Nanobody variants against an archaeal HTH crp-type protein

The target is an HTH crp-type domain-containing protein from a Thermoprotei archaeon.

Target sequence: MISKDHVVVTIDLHKLGRRLIDSDKVFIRVHELSYELGVSINAAGRILSALERLGYLIKWSRGLYIIRRRTLLNSNLLKNK

Starting nanobody, numbered sequentially along the chain: QVQLVESGGGLVQPGGSLRLSCAASRSLPGYYVAGWYRQAPGKERESVASHLGPNKIFYADSVKGRFTISRDNAKNTVYLQMNSLKPEDTAVYYCTTLNVVTPRKSWGQGTQVTVSS

Here is the predicted structure of the unmutated complex.
């Protein structure tokens, strides 16, 4: 077990966002993502903020994001006209 | 657009109870989430209670065990039962809702809660 070494991961934000929307989860917390991805709290926060900018999440309160419904992301955002 | 009207605030002694109501102008289907926030003078607005679903209810640490959020979908109303009130609970309390399908967060105008001898 390597405890001090860093593991570099590449995160596809759209794939992660779609995975969250397809899950049964209603929300995700910064510390949950930090734990699941093995990244710092600050990095998890930046990822969640980026997912919000991409339309997958809505910030509800500090450290807590609501996951948008799939139909909202695929149809309503793209049907603007 | 959903309009929200809070009621039930007032002046109460420490240890007392109040029940806040948040009436919505139209139906809040199951894909709405709801919450209560508060803002004391000179402080930032803070989340107090969140109802994100039947088994997804969260409270600020400062109110856990004293406050209970609930929904009555037939009445399009969200409640906050506040027990064992403390002077530190003095604030304007705001109801908010979010439609997770067509994301728009709506806010009420607030109701004052004052806990004082």
């Amino acid at each position: 077990m390597i405890s001090k070494d860093h593991v570099v991961v590449t995160i596809d934000l759209h794939k992660l966002g779609r995975r969250l929307i397809d899950s049964d989860k209603v929300f995700i917390r910064v510390h949950e993502l930090s734990y699941e991805l093995g990244v710092s709290i600050n990095a998890a926060g930046r990822i969640l903020s980026a997912l919000e900018r991409l339309g997958y999440l809505i910030k509800w309160s500090r450290g807590l994001y609501i996951i948008r419904r799939r139909t909202l992301l695929n149809s309503n955002l793209l049907k603007n006209k | 657009q959903v309009q929200l009207v809070e009621s039930g605030g007032g002046l109460v002694q420490p240890g007392g109870s109040l029940r806040l109501s948040c009436a919505a102008s139209r139906s809040l289907p199951g894909y709405y989430v709801a919450g209560w926030y508060r803002q004391a003078p000179g402080k930032e607005r803070e989340s107090v209670a969140s109802h994100l679903g039947p088994n997804k209810i969260f409270y600020a640490d400062s109110v856990k065990g004293r406050f209970t959020i609930s929904r009555d979908n037939a009445k399009n109303t969200v409640y906050l039962q506040m027990n064992s009130l403390k002077p530190e609970d003095t604030a304007v309390y705001y109801c908010t809702t979010l439609n997770v399908v067509t994301p728009r967060k709506s806010w009420g105008q607030g109701t004052q809660v004052t806990v004082s001898s």

Every structure and every effect on binding described here comes from computation, and none has been measured.

1. Q: The reference, meaning the best design so far, is at first the starting nanobody. Its V33, in CDR1, rests against target W60. What does V33I do?

A: The change is predicted to be harmless but no help, and it is not kept. I33 touches both W60 and I66, while binder L52 gains contact with target L64. There seems to be room for another methylene group, but little reward for it.

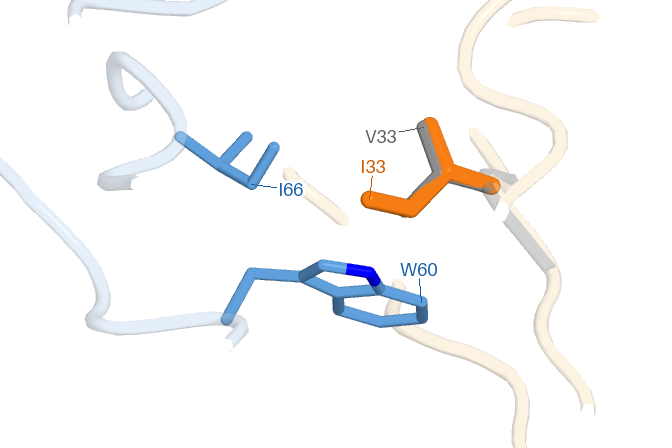
V33I beside target W60 and I66, with the old side chain gray, the new one orange and target residues blue. Dashes in these pictures mark polar contacts in a single prediction; some don't hold up in repeat predictions, and the text doesn't count them.

2. Q: Binder L52, in CDR2, lies against target F27, W60 and I66. How does L52E fare?

A: Predicted affinity falls sharply, and the variant cannot be placed on the target with confidence. A likely reason is that a carboxylate among these nonpolar side chains gives up water without finding a partner.

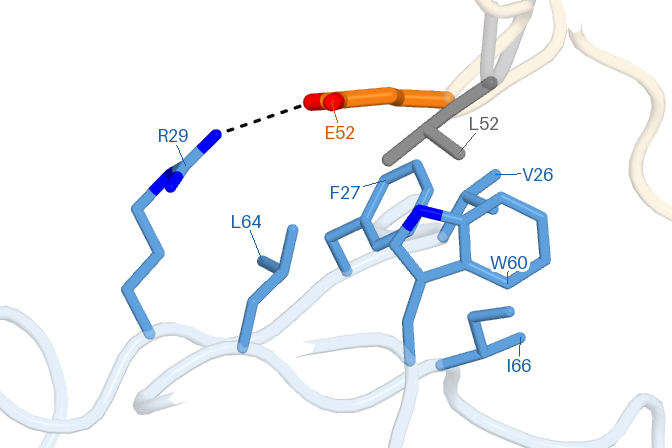
L52E with target V26, F27, R29, W60, L64 and I66.

3. Q: What if the same leucine, next to F27, W60 and I66, becomes aromatic through L52Y?

A: This is predicted to impair binding severely, leaving no reliable model of the complex. Tyrosine's rigid ring and hydroxyl may fit poorly here. Together with the glutamate result, this suggests that the site prefers a moderately sized, nonpolar side chain.

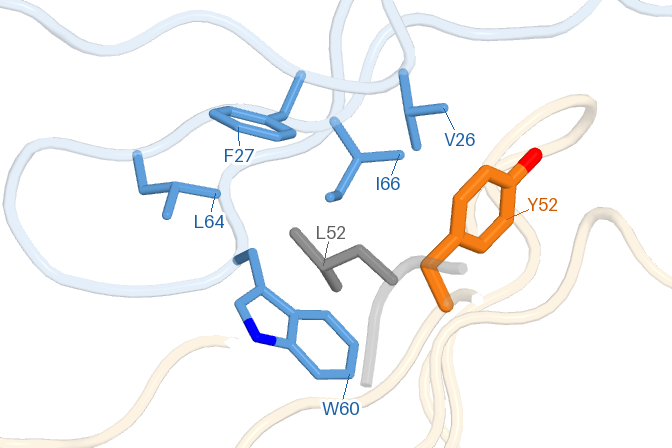
L52Y laid onto the earlier design's pose, with target V26, F27, W60, L64 and I66.

4. Q: In CDR3, binder L98 contacts target I58, W60 and I66. What follows from L98Y?

A: It is predicted to weaken binding, and the binding mode becomes uncertain. Tyrosine is probably too bulky for the space between these strand residues, so leucine stays.

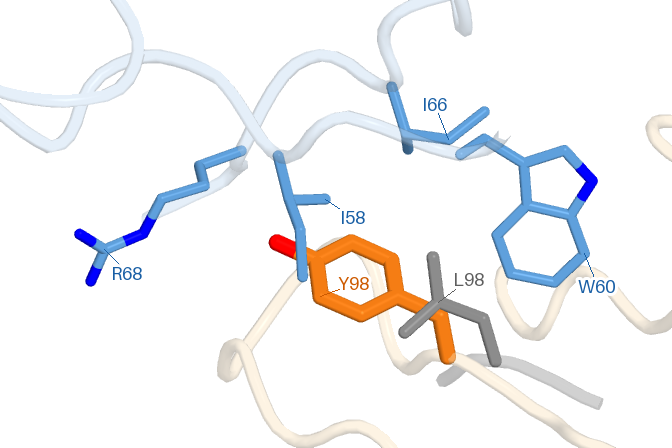
L98Y with target I58, W60, I66 and R68.

5. Q: Binder F58, in CDR2, leans on target F27 and R29. What is the effect of F58D?

A: Predicted affinity holds about steady, and the reference stands. D58 forms a salt bridge with R29 but does not touch F27. Elsewhere, binder Y37 gains side-on contact with W60, and L52 loses its own. The charge pair may roughly repay the lost aromatic contact.

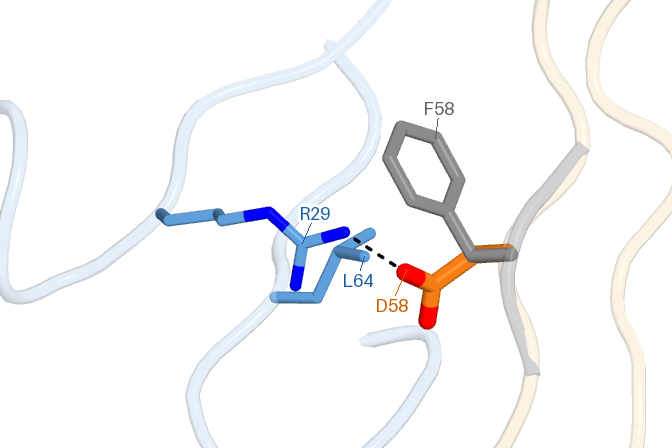
F58D with target R29 and L64, the old binder laid onto the new pose.

6. Q: Binder S50, in CDR2, touches target W60 and hydrogen-bonds to it. How does S50R compare?

A: It is predicted to be very harmful, and no dependable pose emerges. A long, charged side chain probably cannot fit where serine meets the tryptophan.

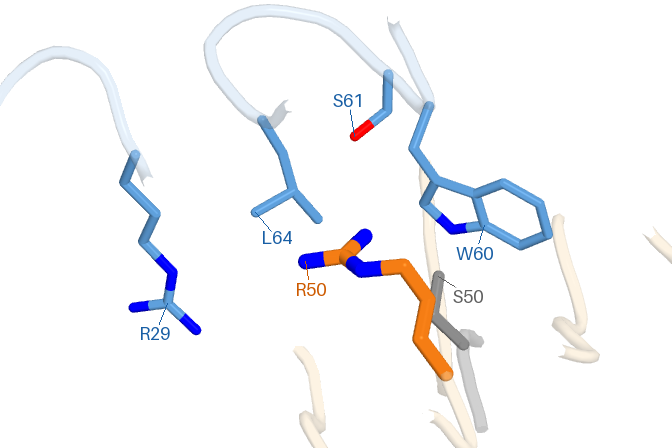
S50R with target R29, W60, S61 and L64.

7. Q: Binder L98 still meets target I58, W60 and I66. What happens with the smaller side chain of L98V?

A: Binding is predicted to stay much the same, and leucine is retained. V98 keeps I58 and W60 but no longer reaches I66. The position seems to tolerate a smaller aliphatic group better than a large ring.

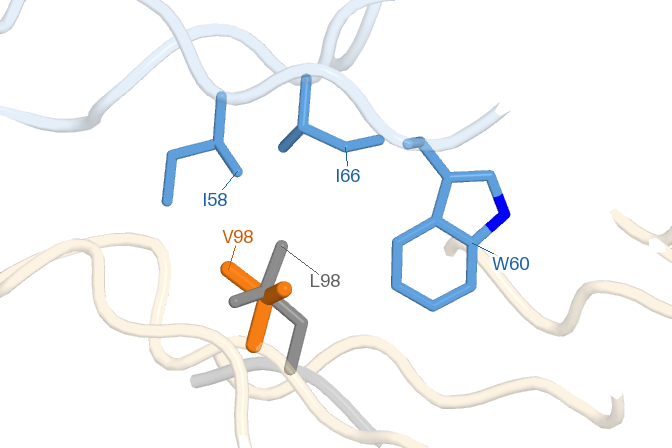
L98V with target I58, W60 and I66.

8. Q: Binder K105, in CDR3, lies against target W60 and hydrogen-bonds to its backbone. What does K105R bring?

A: The change is predicted to strengthen binding, and this variant becomes the reference. R105 preserves the W60 contacts and adds a hydrogen bond to the backbone of target K59. The charge is unchanged, so the gain probably comes from the guanidinium group, whose spread of donors can serve neighboring backbone carbonyls.

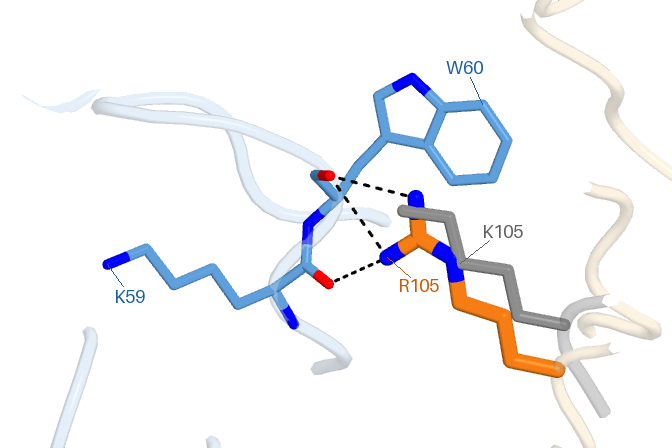
K105R with target K59 and W60.

9. Q: With R105 in place, binder V33 still touches target W60. What does V33I do in this setting?

A: Predicted affinity is essentially unchanged, so valine stays. I33 again extends to I66, a contact that apparently adds little.

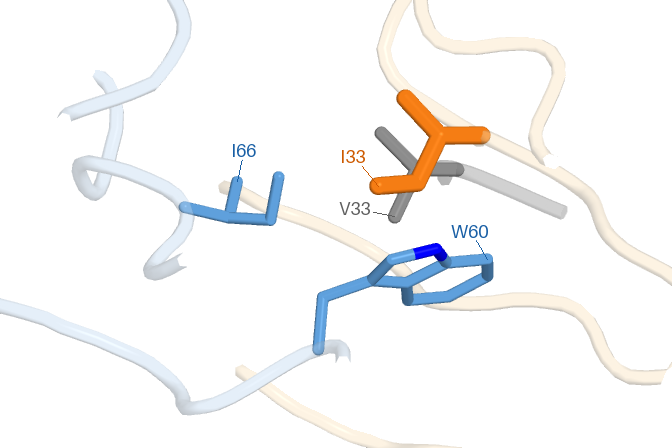
V33I with target W60 and I66.

10. Q: Binder S50 offers target W60 both a hydrogen bond and close contact. What comes of S50N?

A: It is predicted to be harmless, with no gain, and is not adopted. N50 keeps the hydrogen bond but loses the snug fit against W60, while binder F58 picks up target L64. A compact polar residue seems sufficient here.

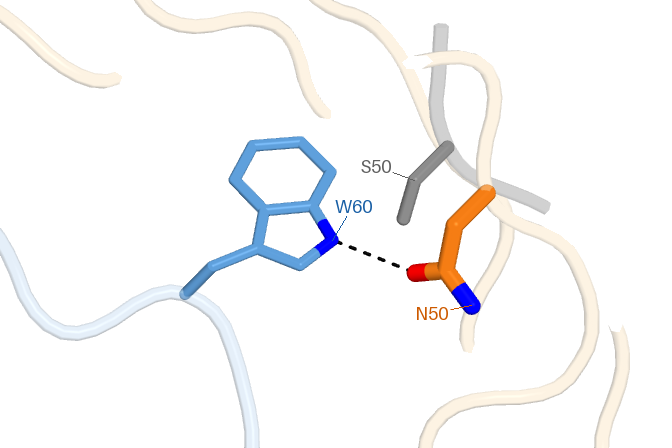
S50N with target W60.

11. Q: Binder G35, in CDR1, only grazes target W60. How does G35D turn out?

A: It is predicted to weaken binding greatly, and the complex can no longer be modelled confidently. Glycine's lack of a side chain may leave the room that W60 needs. Aspartate could crowd that space, bury a charge or disturb the nanobody's fold.

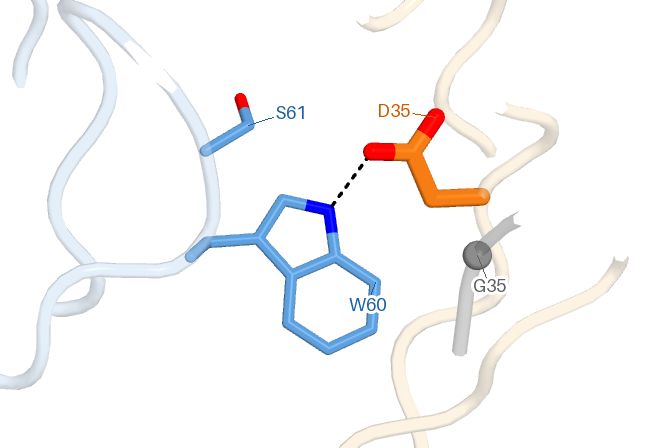
G35D with target W60 and S61.

12. Q: S50W puts an indole in place of the binder serine that touches and hydrogen-bonds to target W60. What is the result?

A: Predicted affinity falls steeply, with no trustworthy pose. Since asparagine is tolerated while arginine and tryptophan are not, size is the likeliest limit at this position.

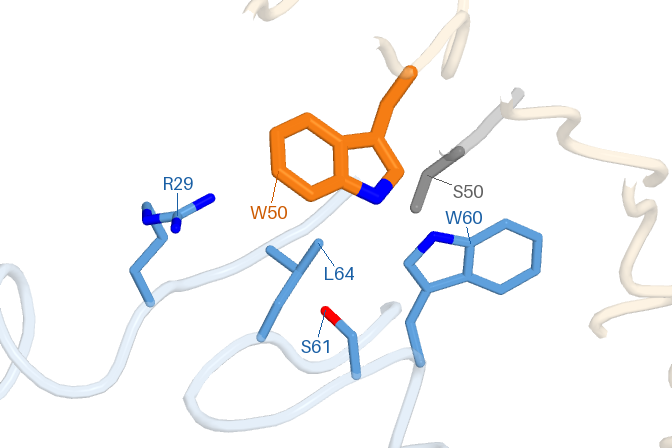
S50W with target R29, W60, S61 and L64.

13. Q: Binder V100, in CDR3, touches target I66 and R69, and its backbone hydrogen-bonds to that of R69. What does V100I do?

A: The predicted effect on binding is neutral, and the reference is unchanged. I100 keeps I66 and the backbone bond but no longer rests against R69. Extra nonpolar bulk appears to offer no advantage.

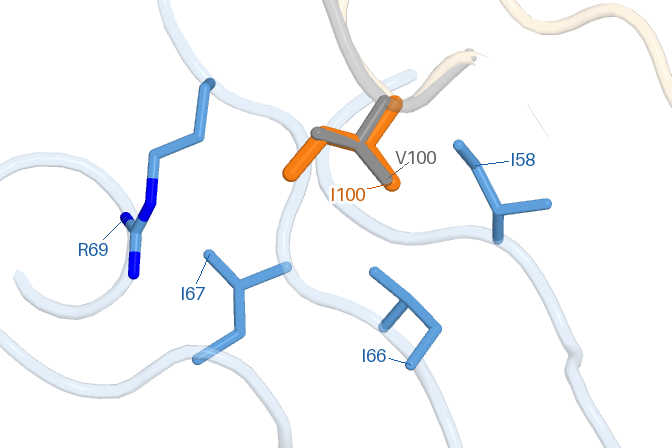
V100I with target I58, I66, I67 and R69.

14. Q: Binder P103, in CDR3, sits against target I58 and R68. What is the effect of P103A?

A: It is predicted to improve binding and joins R105 in the reference. A103 touches only I58, and binder K56 loses a contact with target V26. These losses do not explain the gain, though removing the proline ring may let CDR3 settle more comfortably.

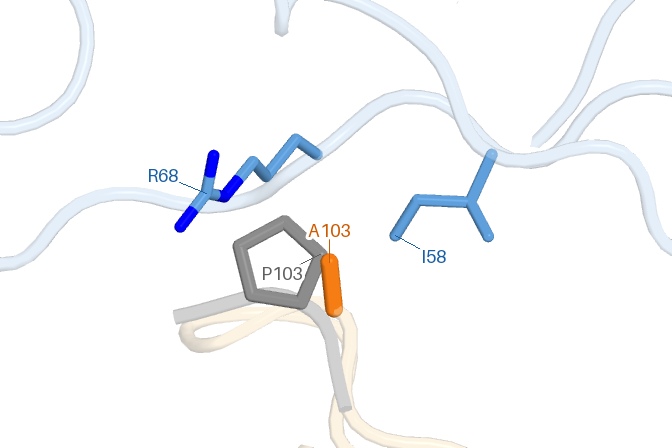
P103A with target I58 and R68.

15. Q: Binder V100 contacts target I66 and R69 and pairs with the R69 backbone. How does V100P fare?

A: Predicted affinity rises, and P100 is carried forward with A103 and R105. Proline gives up I66, keeps both kinds of contact with R69 and adds a hydrogen bond from its backbone to R68. Binder Y31 now meets R69, and K56 regains V26. The ring may hold CDR3 in a shape that matches this target loop.

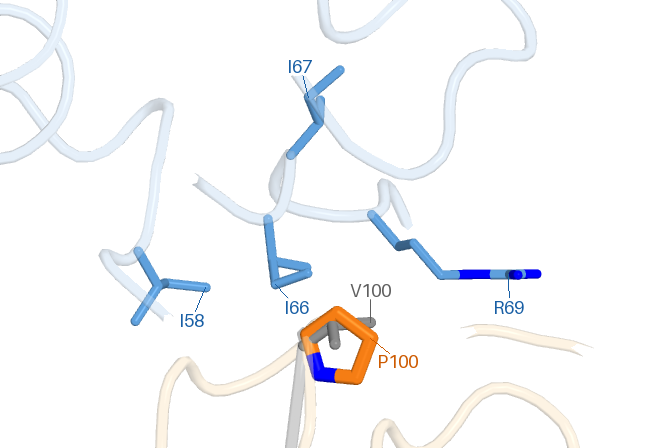
V100P with target I58, I66, I67 and R69.

16. Q: In the current reference, binder F58 touches target F27. What does F58D do here?

A: Binding is predicted to be about the same, and phenylalanine remains. D58 again trades F27 for a salt bridge with R29, while binder L52 loses I66 and K56 loses V26. Once more, the gain and the losses seem to cancel.

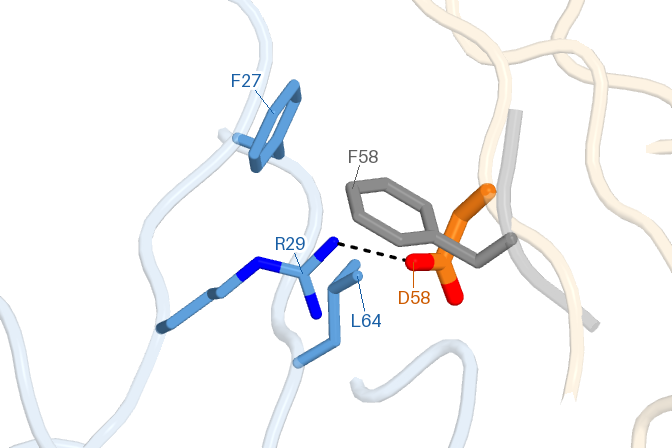
F58D with target F27, R29 and L64.

17. Q: Binder V33 now reaches both W60 and I66 on the target. What follows from V33I?

A: Predicted affinity hardly moves, and the change is set aside. I33 touches the same residues, which suggests that valine already does the job.

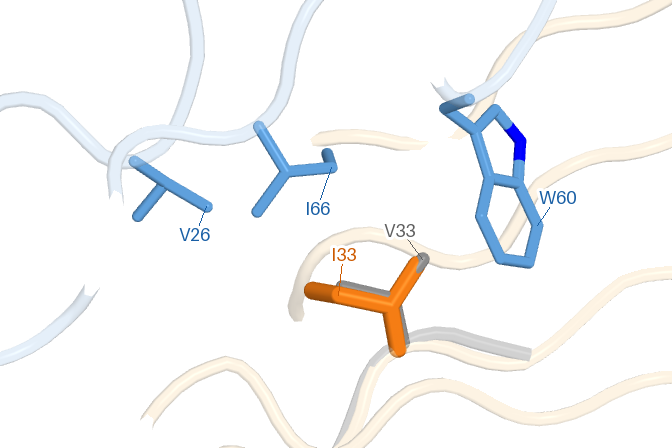
V33I with target V26, W60 and I66.

18. Q: Binder P100 lies against target R69, and its backbone hydrogen-bonds to R68 and R69. What does P100E do?

A: It is predicted to impair binding badly, so proline stays. E100 forms a salt bridge with R69, touches I66 and R69, and keeps the backbone pairing. However, the bond to R68 disappears, as does the contact between binder Y31 and R69. The salt bridge probably cannot make up for losing proline's restraint and bringing a charge next to I66.

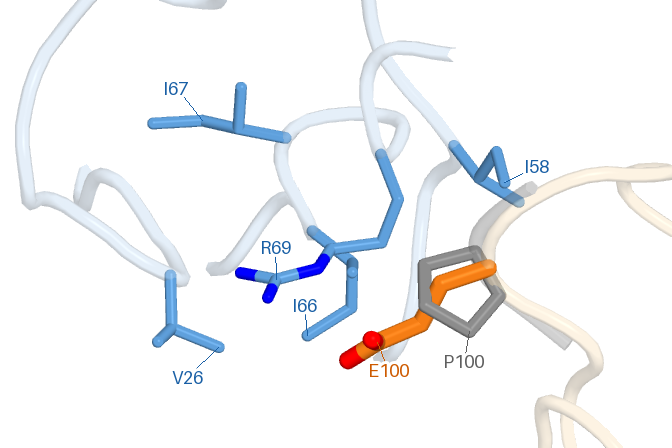
P100E with target V26, I58, I66, I67 and R69.

The best design overall combines V100P, P103A and K105R, all in CDR3. It is predicted to bind far more strongly than the starting nanobody, although confidence in its modelled interface is only moderate.

Final sequence: QVQLVESGGGLVQPGGSLRLSCAASRSLPGYYVAGWYRQAPGKERESVASHLGPNKIFYADSVKGRFTISRDNAKNTVYLQMNSLKPEDTAVYYCTTLNPVTARRSWGQGTQVTVSS

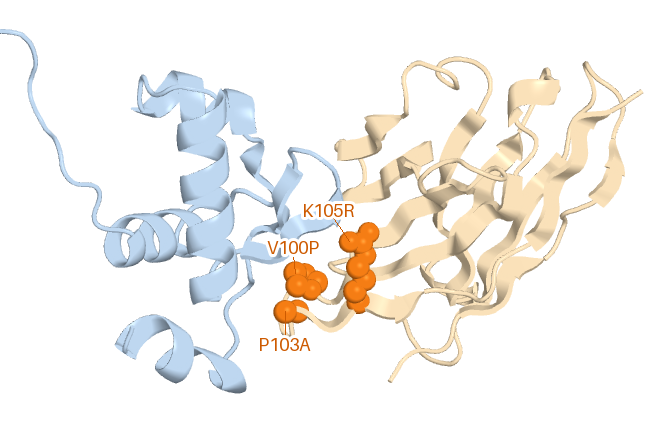
The whole final complex, with the target pale blue, the binder pale orange and side chains that differ from the start as orange spheres.

The predictions favor a binder that fits closely around target W60 and the nearby strand residues F27, I58, L64 and I66. Aliphatic side chains suit this surface: valine or isoleucine at binder position 33, leucine at 52, and leucine or valine at 98. Beside W60, they favor keeping glycine at 35 and a compact hydrogen-bonding residue, serine or asparagine, at 50.

The target's backbone also carries the interface. Framework Y37 bonds to it at W60 throughout the improved design, and arginine at binder position 105, which reaches K59 as well, is favored over lysine. Facing target R68 and R69, CDR3 is predicted to do best with proline at 100 and alanine at 103.

The predictions disfavor large side chains at binder position 50, tyrosine at 52 or 98, and acidic residues at 35, 52 or 100. Pairing with the target's arginines brings no predicted advantage in these variants: aspartate at 58 only matches phenylalanine, and glutamate at 100 falls far short of proline.